Q: The site on this target poses a mixed chemical problem: greasy helix side chains sit among acidic ones, beside a strand carrying both charges. A binder must bury the first without stranding the second. The target is a post-SET domain-containing protein from Actinomycetota, and the binder is a nanobody, numbered sequentially along its chain.
Target sequence: MGAREERLGANEALFREVNEHVAEVAEQFIAGESPMEFSCECGDGACVEKIAMTVDEYEAVRAKATQFAVVPGHEVPDIERVVERHPNYLVIEKQDPDAEEVARETDPRT
Starting nanobody: QVQLVESGGGSVQAGGSLRLSCAASGKTDNIAVYGWFRQAPGKEREGVAALVVVIDQTYYADSVKGRFTVSLDNAKNTVYLQMNSLKPEDTALYYCAAKIFRGGGGRIGKDWDYWGQGTQVTVSA

Structure prediction before any mutation:
Amino acid sequence: MGAREERLGANEALFREVNEHVAEVAEQFIAGESPMEFSCECGDGACVEKIAMTVDEYEAVRAKATQFAVVPGHEVPDIERVVERHPNYLVIEKQDPDAEEVARETDPRT
Amino acid sequence: QVQLVESGGGSVQAGGSLRLSCAASGKTDNIAVYGWFRQAPGKEREGVAALVVVIDQTYYADSVKGRFTVSLDNAKNTVYLQMNSLKPEDTALYYCAAKIFRGGGGRIGKDWDYWGQGTQVTVSA
Repeated sequence: MGAREERLGANEALFREVNEHVAEVAEQFIAGESPMEFSCECGDGACVEKIAMTVDEYEAVRAKATQFAVVPGHEVPDIERVVERHPNYLVIEKQDPDAEEVARETDPRT
Repeated sequence: QVQLVESGGGSVQAGGSLRLSCAASGKTDNIAVYGWFRQAPGKEREGVAALVVVIDQTYYADSVKGRFTVSLDNAKNTVYLQMNSLKPEDTALYYCAAKIFRGGGGRIGKDWDYWGQGTQVTVSA
């Protein structure tokens, strides 16, 4: 596994765990299905961008270990592809075998 | 491990303000979320406000939104709850809580890992 793929995957896993906490906070503290601020789940460890999503929208992304939600322009085309386009975020899916492995190994749902 | 100690509770008239503090000590760099909860007599404990540390993002129960503000002073490892426009319905024992970062691959549950002892807030009409 390449060092780049490990670094990108570690950053994405960090932001994904952050977003699991956001989703849990929403379920415990917030009534209703209003959009909330989630972290961009890109591979850039310095990323501070946020994505407005409902919990249901976020849960749809989380249903697959190899999918992530990112701000448009934050995707890495050589190791992932865009599977959904929304006005304020993209859903990307890892295509590189090393990137897929990191995404599955760090999946907070399994 | 983490210890949480609340302070700043007291009595105030409706319309007044209070600022609660929660000093965190121990292994605080692992804290992912700070939360404020409250429990009124005869009621279940309810979430009031939360702060997700990494993204510095705050969330509020509808009953306090616009009146309460949660903030974190990283240098002091202290989280605050500024409570404005207080109502008698805000009377409760207020708790600070923390969830720790699991580091991926593990399940994020509903349970909070650490709790403070609570500080009483009483709002008179």
What does the starting interface look like, and what is the evidence?

A: The evidence is computed, not measured: structures come from a prediction model, and each substitution's effect is inferred from the model's own score for the interface. In the starting model, the binder's Ala50, Val52, Val54 and Tyr59 in CDR2 cover target Val18, Val22, Val25, Ile30 and Met36. Gln57 meets Glu37 and Lys50. In CDR3, Phe101 packs against Leu14, Glu17 and Val18, backbone hydrogen bonds reach Glu17, and Trp112 meets Gln28 and Phe29.

Q: Characterise the binding outcome of glycine in place of Asp56 in CDR2, with asparagine in place of Arg102 and lysine in place of Arg107 in CDR3.

A: Impaired binding is predicted, so the starting design remains the incumbent. Asp56 only grazes target Lys50, and Gly56 loses even that. Asn102 keeps the backbone hydrogen bond to Glu17, while Lys107 still brushes Pro108 but no longer Arg109. Losing a negative charge near Lys50 may contribute, though the three substitutions are not separated.

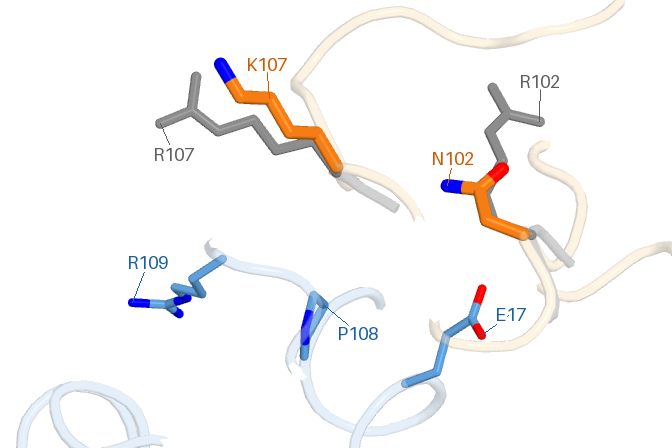
Asparagine in place of Arg102 and lysine in place of Arg107, near target Glu17, Pro108 and Arg109; old side chains are gray, new ones orange and target residues blue. Each close-up shows one of several predicted models, with close polar atoms joined by dashes; the text goes by what most predictions agree on, which may be fewer bonds.

Q: Is methionine in place of Gly104, together with asparagine in place of Lys110, both in CDR3, tolerated without loss of affinity?

A: Yes, with predicted affinity about unchanged; the incumbent stays. Met104 gives up a backbone hydrogen bond to Glu17 and packs against Thr106 instead. Asn110 loses Lys110's contact with Glu24 but keeps the backbone hydrogen bond to Gln28. The binder's Lys99 now forms a salt bridge with Glu24, which may compensate for the positive charge removed at 110.

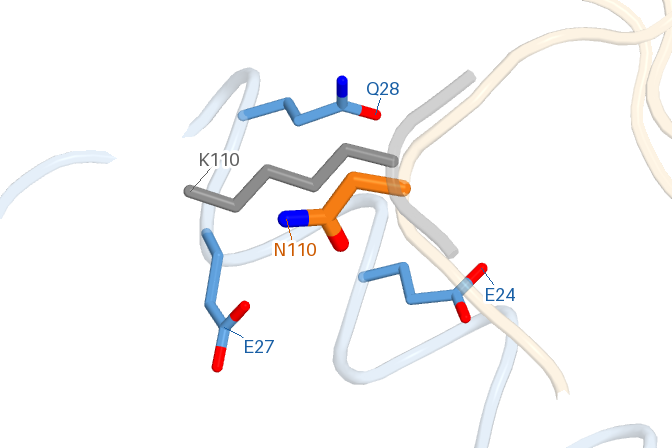
Asparagine in place of Lys110, with target Glu24, Glu27 and Gln28.

Q: Does leucine in place of Ile55, in CDR2, impair binding of this binder to the target?

A: No; binding is predicted to be about the same, and the incumbent stays. Ile55 packs against Val18, and its backbone hydrogen-bonds to Lys50. Leu55 keeps both and adds contacts with Ser39 and Lys50. The two side chains are similar in size and greasiness, which probably explains the small effect.

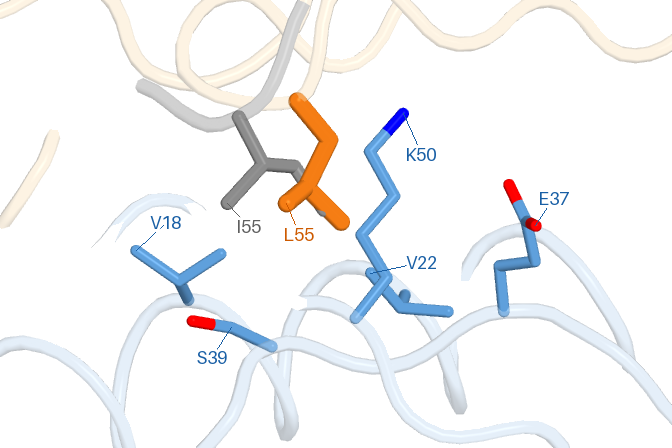
Leucine in place of Ile55, with target Val18, Val22, Glu37, Ser39 and Lys50.

Q: Characterise the binding outcome of threonine in place of Ala50, in CDR2.

A: Impaired binding, by prediction, and the incumbent stays. Ala50 is a small side chain resting against Val25 and Phe29. The model cannot place Thr50 with confidence, so its contacts are unknown. A bulkier, more polar group probably suits this greasy spot less well.

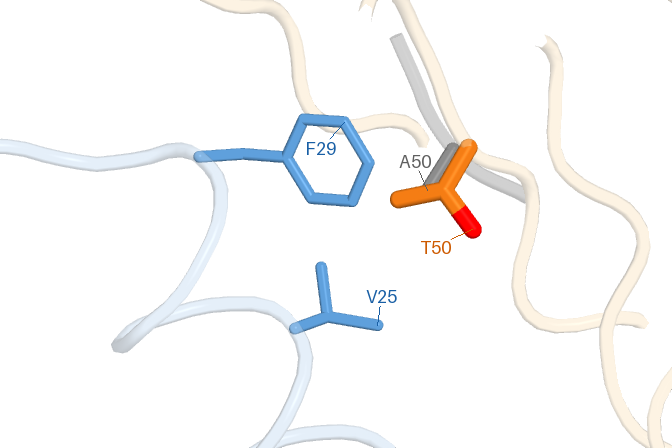
Threonine in place of Ala50, with target Val25 and Phe29.

Q: Is this set tolerated without loss of affinity: glutamine in place of Ala32 in CDR1, with leucine in place of both Gly105 and Trp112 in CDR3?

A: No, affinity is predicted to fall, and the incumbent stays. Ala32 packs against His21, Gly105 lies lightly along the tail from Glu105 to Pro108, and Trp112 both packs against Phe29 and hydrogen-bonds to Gln28. None of the replacements is confidently placed. Leucine cannot make a side-chain hydrogen bond as tryptophan does, one possible cost among three untested separately.

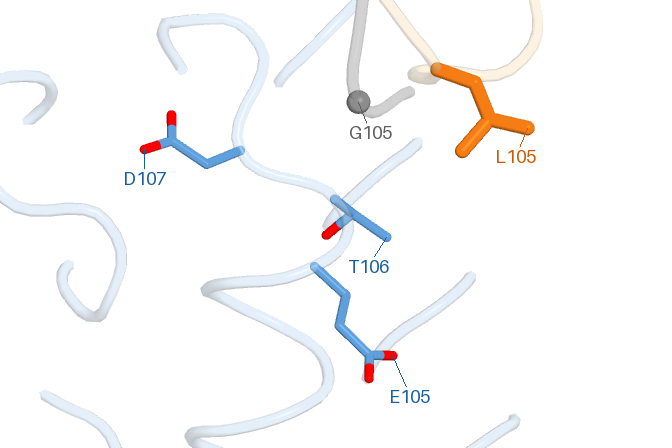
Leucine in place of Gly105, laid onto the earlier design's pose, with target Glu105, Thr106 and Asp107.

Q: Does glutamate in place of Tyr59 in CDR2, with proline in place of Gly103 in CDR3, impair binding?

A: Yes, binding is predicted to be impaired; the incumbent stays. Tyr59 packs against Val22, Val25, Ile30 and Met36, and its side chain hydrogen-bonds to the backbone of Glu37. Glu59 keeps only Val25 and Met36. Pro103 loses Gly103's backbone hydrogen bond to Glu17, and the backbone bonds from Ile55 to Lys50 and Arg102 to Glu17 also go. A negative charge among greasy residues is a likely burden, but the pair cannot be split.

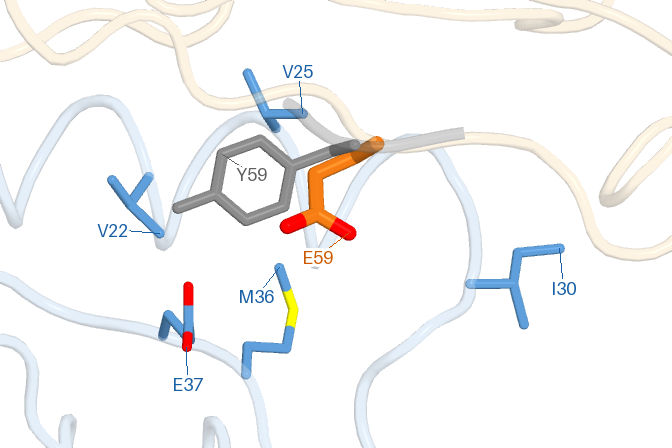
Glutamate in place of Tyr59, with target Val22, Val25, Ile30, Met36 and Glu37.

Q: Characterise the binding outcome of serine in place of Phe101, in CDR3.

A: Improved binding is predicted, so this design becomes the incumbent. Phe101 packs against Leu14, Glu17 and Val18; Ser101 trades all that for one hydrogen bond to Glu17. A polar partner may suit that acid, but the contacts alone do not explain why so much lost packing should be affordable.

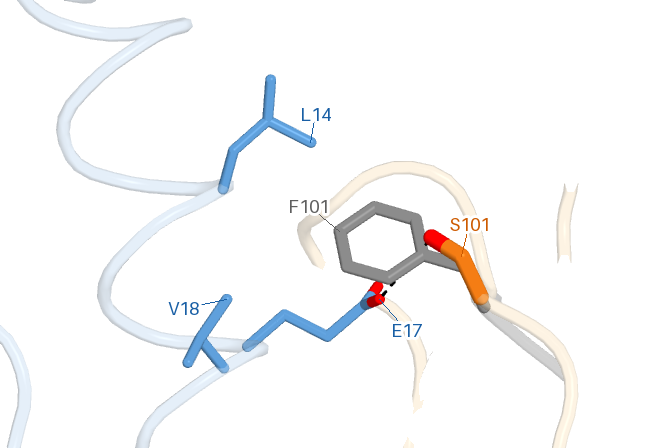
Serine in place of Phe101, with target Leu14, Glu17 and Val18.

Q: Is glutamine in place of Val52, in CDR2, tolerated without loss of affinity?

A: No, a loss of affinity is predicted, and the incumbent with Ser101 stays. Val52 packs against Val22, whereas Gln52 only skims Val18, His21 and Val22. Nearby, Ala32 loses His21, Ala50 loses Val25 and Ile55 loses Val18, despite new contacts with Val25 from Val33 and Trp112. The likely reason is a polar side chain facing a greasy surface.

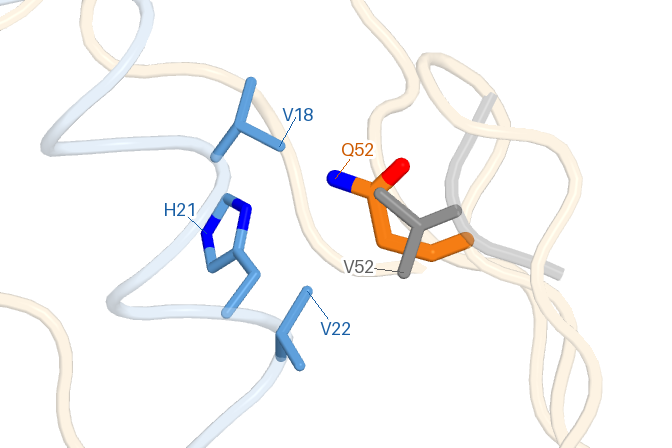
Glutamine in place of Val52, with target Val18, His21 and Val22.

Q: Does asparagine in place of Gln57 in CDR2, with valine in place of Arg102 in CDR3, impair binding?

A: No, it is predicted to improve binding, and the pair joins Ser101 in the new incumbent. Gln57 packs against Glu37 and hydrogen-bonds to Lys50; Asn57 hydrogen-bonds to both and packs against Lys50. Val102 keeps the backbone hydrogen bond to Glu17 and adds packing there. A short polar side chain plausibly suits the Glu37 and Lys50 pair, but the gain belongs to both substitutions together.

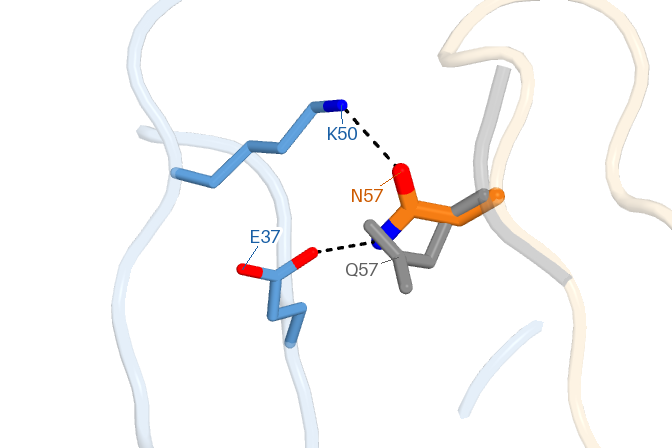
Asparagine in place of Gln57, with target Glu37 and Lys50.

Q: Characterise the binding outcome of valine in place of Ile108, in CDR3.

A: Unchanged binding, or nearly so, is predicted; the incumbent stays. Ile108 packs against Glu17, Glu20 and His21. Val108 keeps the last two, and Val52 loses its contact with Val22. Valine is only slightly smaller and equally greasy, which fits so mild an effect.

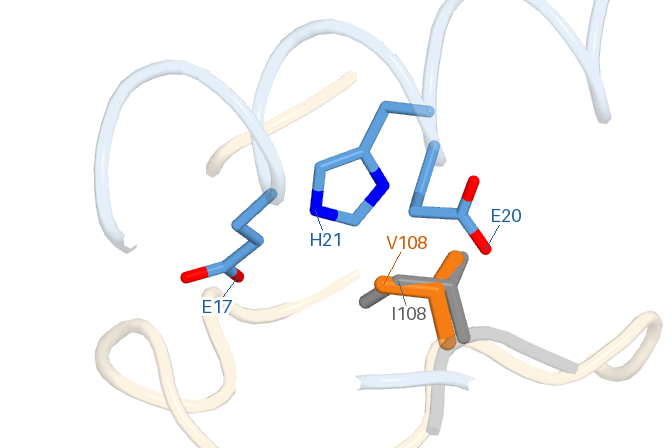
Valine in place of Ile108, with target Glu17, Glu20 and His21.

Q: Is leucine in place of Tyr59 in CDR2, with phenylalanine in place of Ser101 in CDR3, tolerated without loss of affinity?

A: No, a large loss of affinity is predicted, and the incumbent stays. Leu59 still packs against Val25, Ile30 and Met36, and adds Ala26, but it loses Val22 and the side-chain hydrogen bond to the backbone of Glu37. Phe101 regains Leu14, Glu17 and Val18. Leucine's lack of a polar group is a plausible cause, though the pair leaves it unproven.

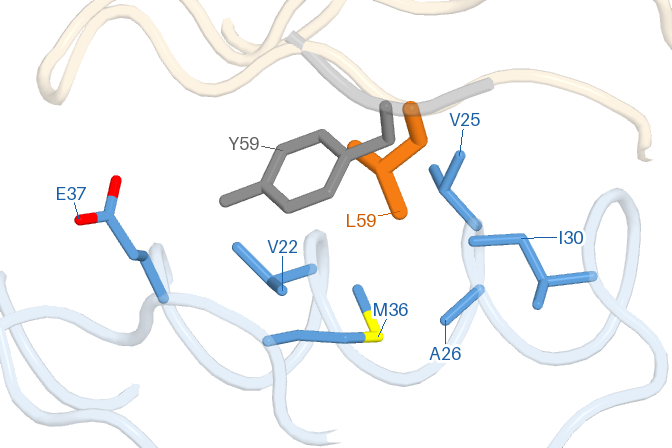
Leucine in place of Tyr59, with target Val22, Val25, Ala26, Ile30, Met36 and Glu37.

Q: Does this set impair binding: leucine in place of Val33 in CDR1, arginine in place of Asn57 in CDR2 and histidine in place of Gly109 in CDR3?

A: No; predicted binding is about the same, and the incumbent stays. Leu33 keeps His21 and adds Val25. Arg57 swaps the hydrogen bonds to Glu37 and Lys50 for a salt bridge with Glu37, and His109 has no steady contact. Lys99 gains a salt bridge with Glu24, but Tyr59 loses its hydrogen bond to Glu37's backbone. Arginine's attraction to Glu37 may be offset by its like charge near Lys50.

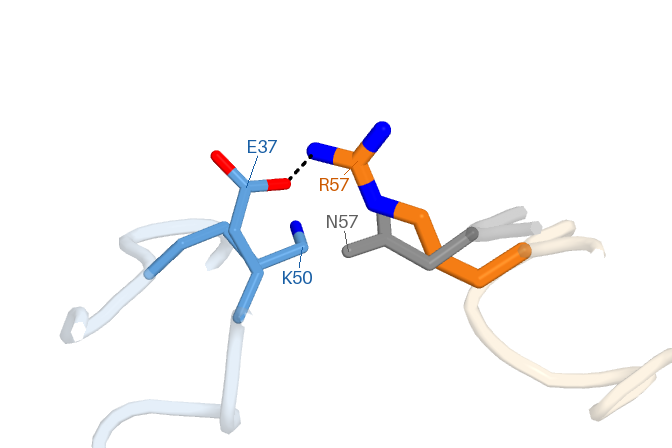
Arginine in place of Asn57, with target Glu37 and Lys50.

Q: Characterise the binding outcome of leucine in place of Val54 in CDR2, with phenylalanine in place of Ser101 and valine in place of Ile108 in CDR3.

A: Improved binding is predicted, and all three substitutions carry forward in the new incumbent. Val54 touches only Val18; Leu54 also reaches Leu14 and Phe15. Phe101 again packs against Leu14, Glu17 and Val18, while Val108 keeps Glu20 and His21. Gly105 gains a backbone-to-backbone hydrogen bond with Thr106, though Gly104 loses its bond to Glu17. Broader greasy cover may help, but no single substitution can claim the gain.

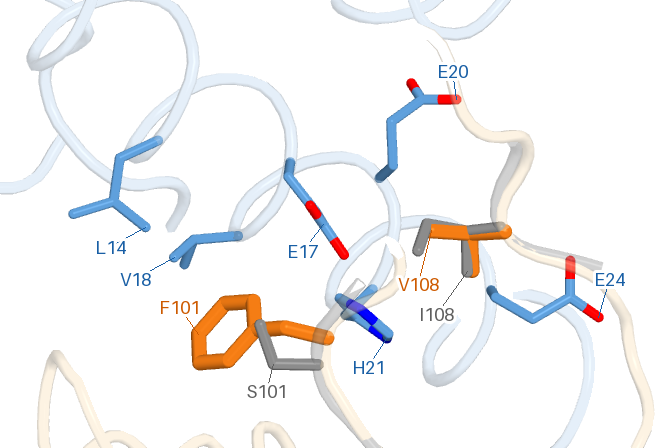
Phenylalanine in place of Ser101 and valine in place of Ile108, with target Leu14, Glu17, Val18, Glu20, His21 and Glu24.

Q: Is valine in place of Ala50 in CDR2, with serine in place of Gly109 in CDR3, tolerated without loss of affinity?

A: No, affinity is predicted to drop sharply, and the incumbent stays. Val50 still packs against Val25 and Phe29, and Ser109, like Gly109, merely grazes Glu24. Around them, Tyr59 loses Val22 and Trp112 loses Phe29. Extra bulk at 50 may disturb these neighbors, although the pair was not separated.

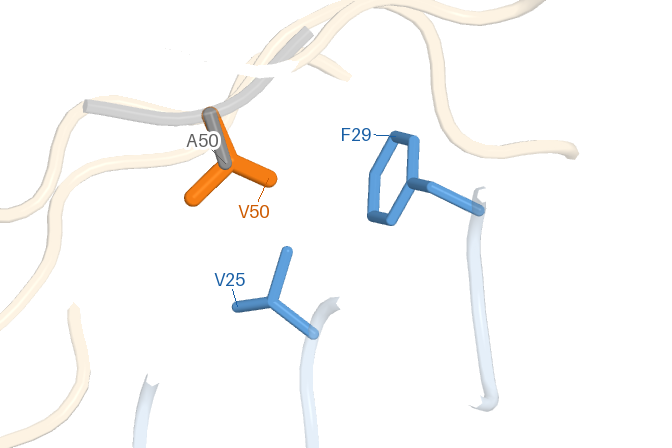
Valine in place of Ala50, with target Val25 and Phe29.

Q: Does this set impair binding: alanine in place of Val33 in CDR1, phenylalanine in place of Asn57 in CDR2 and asparagine in place of Gly103 in CDR3?

A: Yes, binding is predicted to be far weaker; the incumbent stays. Ala33 loses His21. Phe57 packs against Val22, Glu37, Phe38 and Lys50 but gives up Asn57's hydrogen bond to Glu37. Asn103 keeps the backbone hydrogen bond to Glu17. An aromatic ring probably serves the charged pair poorly, yet the blame may be shared.

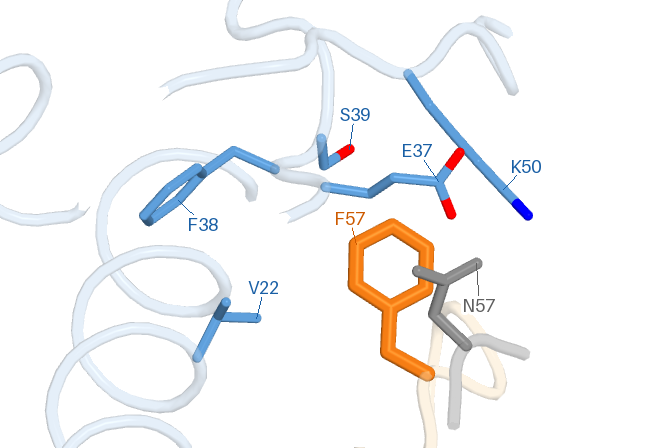
Phenylalanine in place of Asn57, with target Val22, Glu37, Phe38, Ser39 and Lys50.

Q: Characterise the binding outcome of glutamine in place of Ala50 and arginine in place of Tyr59 in CDR2, with alanine in place of Gly105 in CDR3.

A: Severely impaired binding is predicted, and the incumbent stays. None of the three new residues is confidently placed, so the contacts of Ala50 and Tyr59, and Gly105's backbone bond to Thr106, have no dependable replacement. Larger or charged side chains in a greasy region are a likely problem, but the shares are unknown.

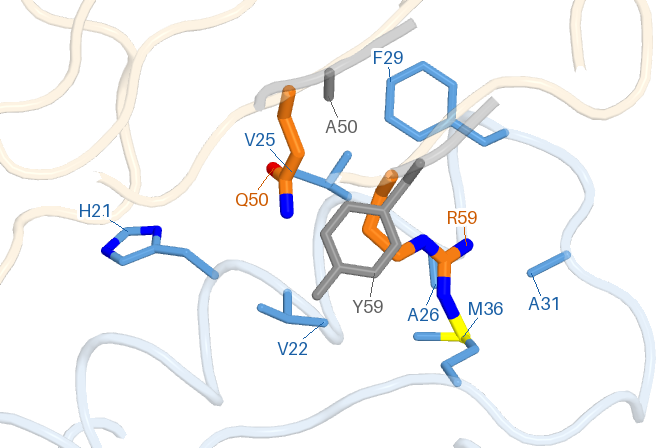
Arginine in place of Tyr59 and glutamine in place of Ala50, with target His21, Val22, Val25, Ala26, Phe29, Ala31 and Met36.

Q: Is this set tolerated without loss of affinity: tyrosine in place of Leu54 in CDR2, with isoleucine in place of Val108 and histidine in place of Lys110 in CDR3?

A: No, a large loss of affinity is predicted, and the incumbent stays. Tyr54 touches the same Leu14, Phe15 and Val18, Ile108 regains Glu17, and His110 hydrogen-bonds to Glu24 and Gln28. The one listed loss is Gly105's backbone bond to Thr106. These contacts do not explain so large a drop.

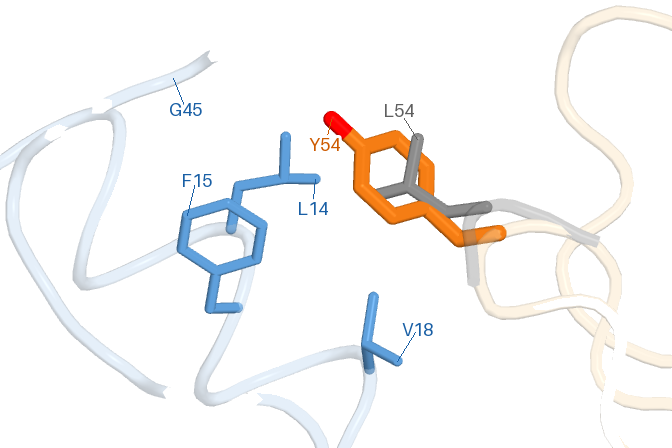
Tyrosine in place of Leu54, with target Leu14, Phe15, Val18 and Gly45.

Q: Which design stands at the end, and what does this target want from a binder?

A: The best is the incumbent that introduced Leu54, predicted to be far better than the start. It differs there by Leu54, Asn57, Val102 and Val108; position 101 has returned to phenylalanine.
Final nanobody: QVQLVESGGGSVQAGGSLRLSCAASGKTDNIAVYGWFRQAPGKEREGVAALVVLIDNTYYADSVKGRFTVSLDNAKNTVYLQMNSLKPEDTALYYCAAKIFVGGGGRVGKDWDYWGQGTQVTVSA

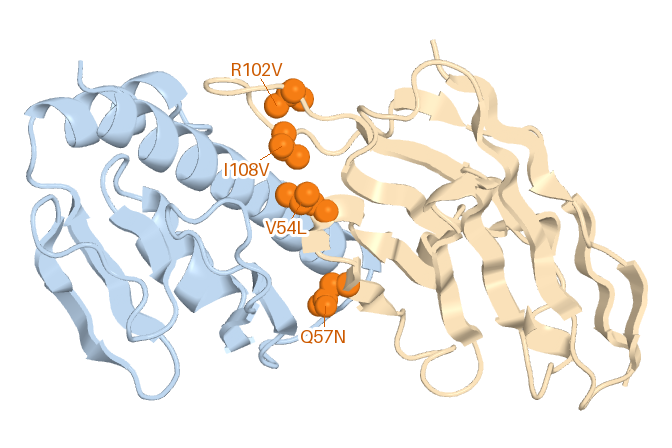
The whole final complex, target in pale blue and binder in pale orange, with side chains that differ from the start as orange spheres.

The predictions favor a greasy CDR2 with precise polar touches. Position 50 wants to stay alanine: threonine alone costs binding, and valine and glutamine each appear in much weaker designs. Position 52 wants a greasy side chain against Val22, not glutamine. At 54, leucine belongs to an improved set and tyrosine to a poor one. Tyrosine is the safest choice at 59, since glutamate, leucine and arginine all accompany losses, though never alone. Between Glu37 and Lys50, position 57 favors short, polar asparagine; arginine appears tolerable, while phenylalanine is suspect.

In CDR3, valine at 102 accompanies a gain, and 108 accepts isoleucine or valine. Position 101 stays open: serine helps alone, yet phenylalanine returns within a better set. Keeping Gly103, Gly105 and Trp112 is prudent, because their replacements appear only in weaker designs, always in company. Above all, avoid bulk at 50 and polar or charged groups against the valine-rich helix.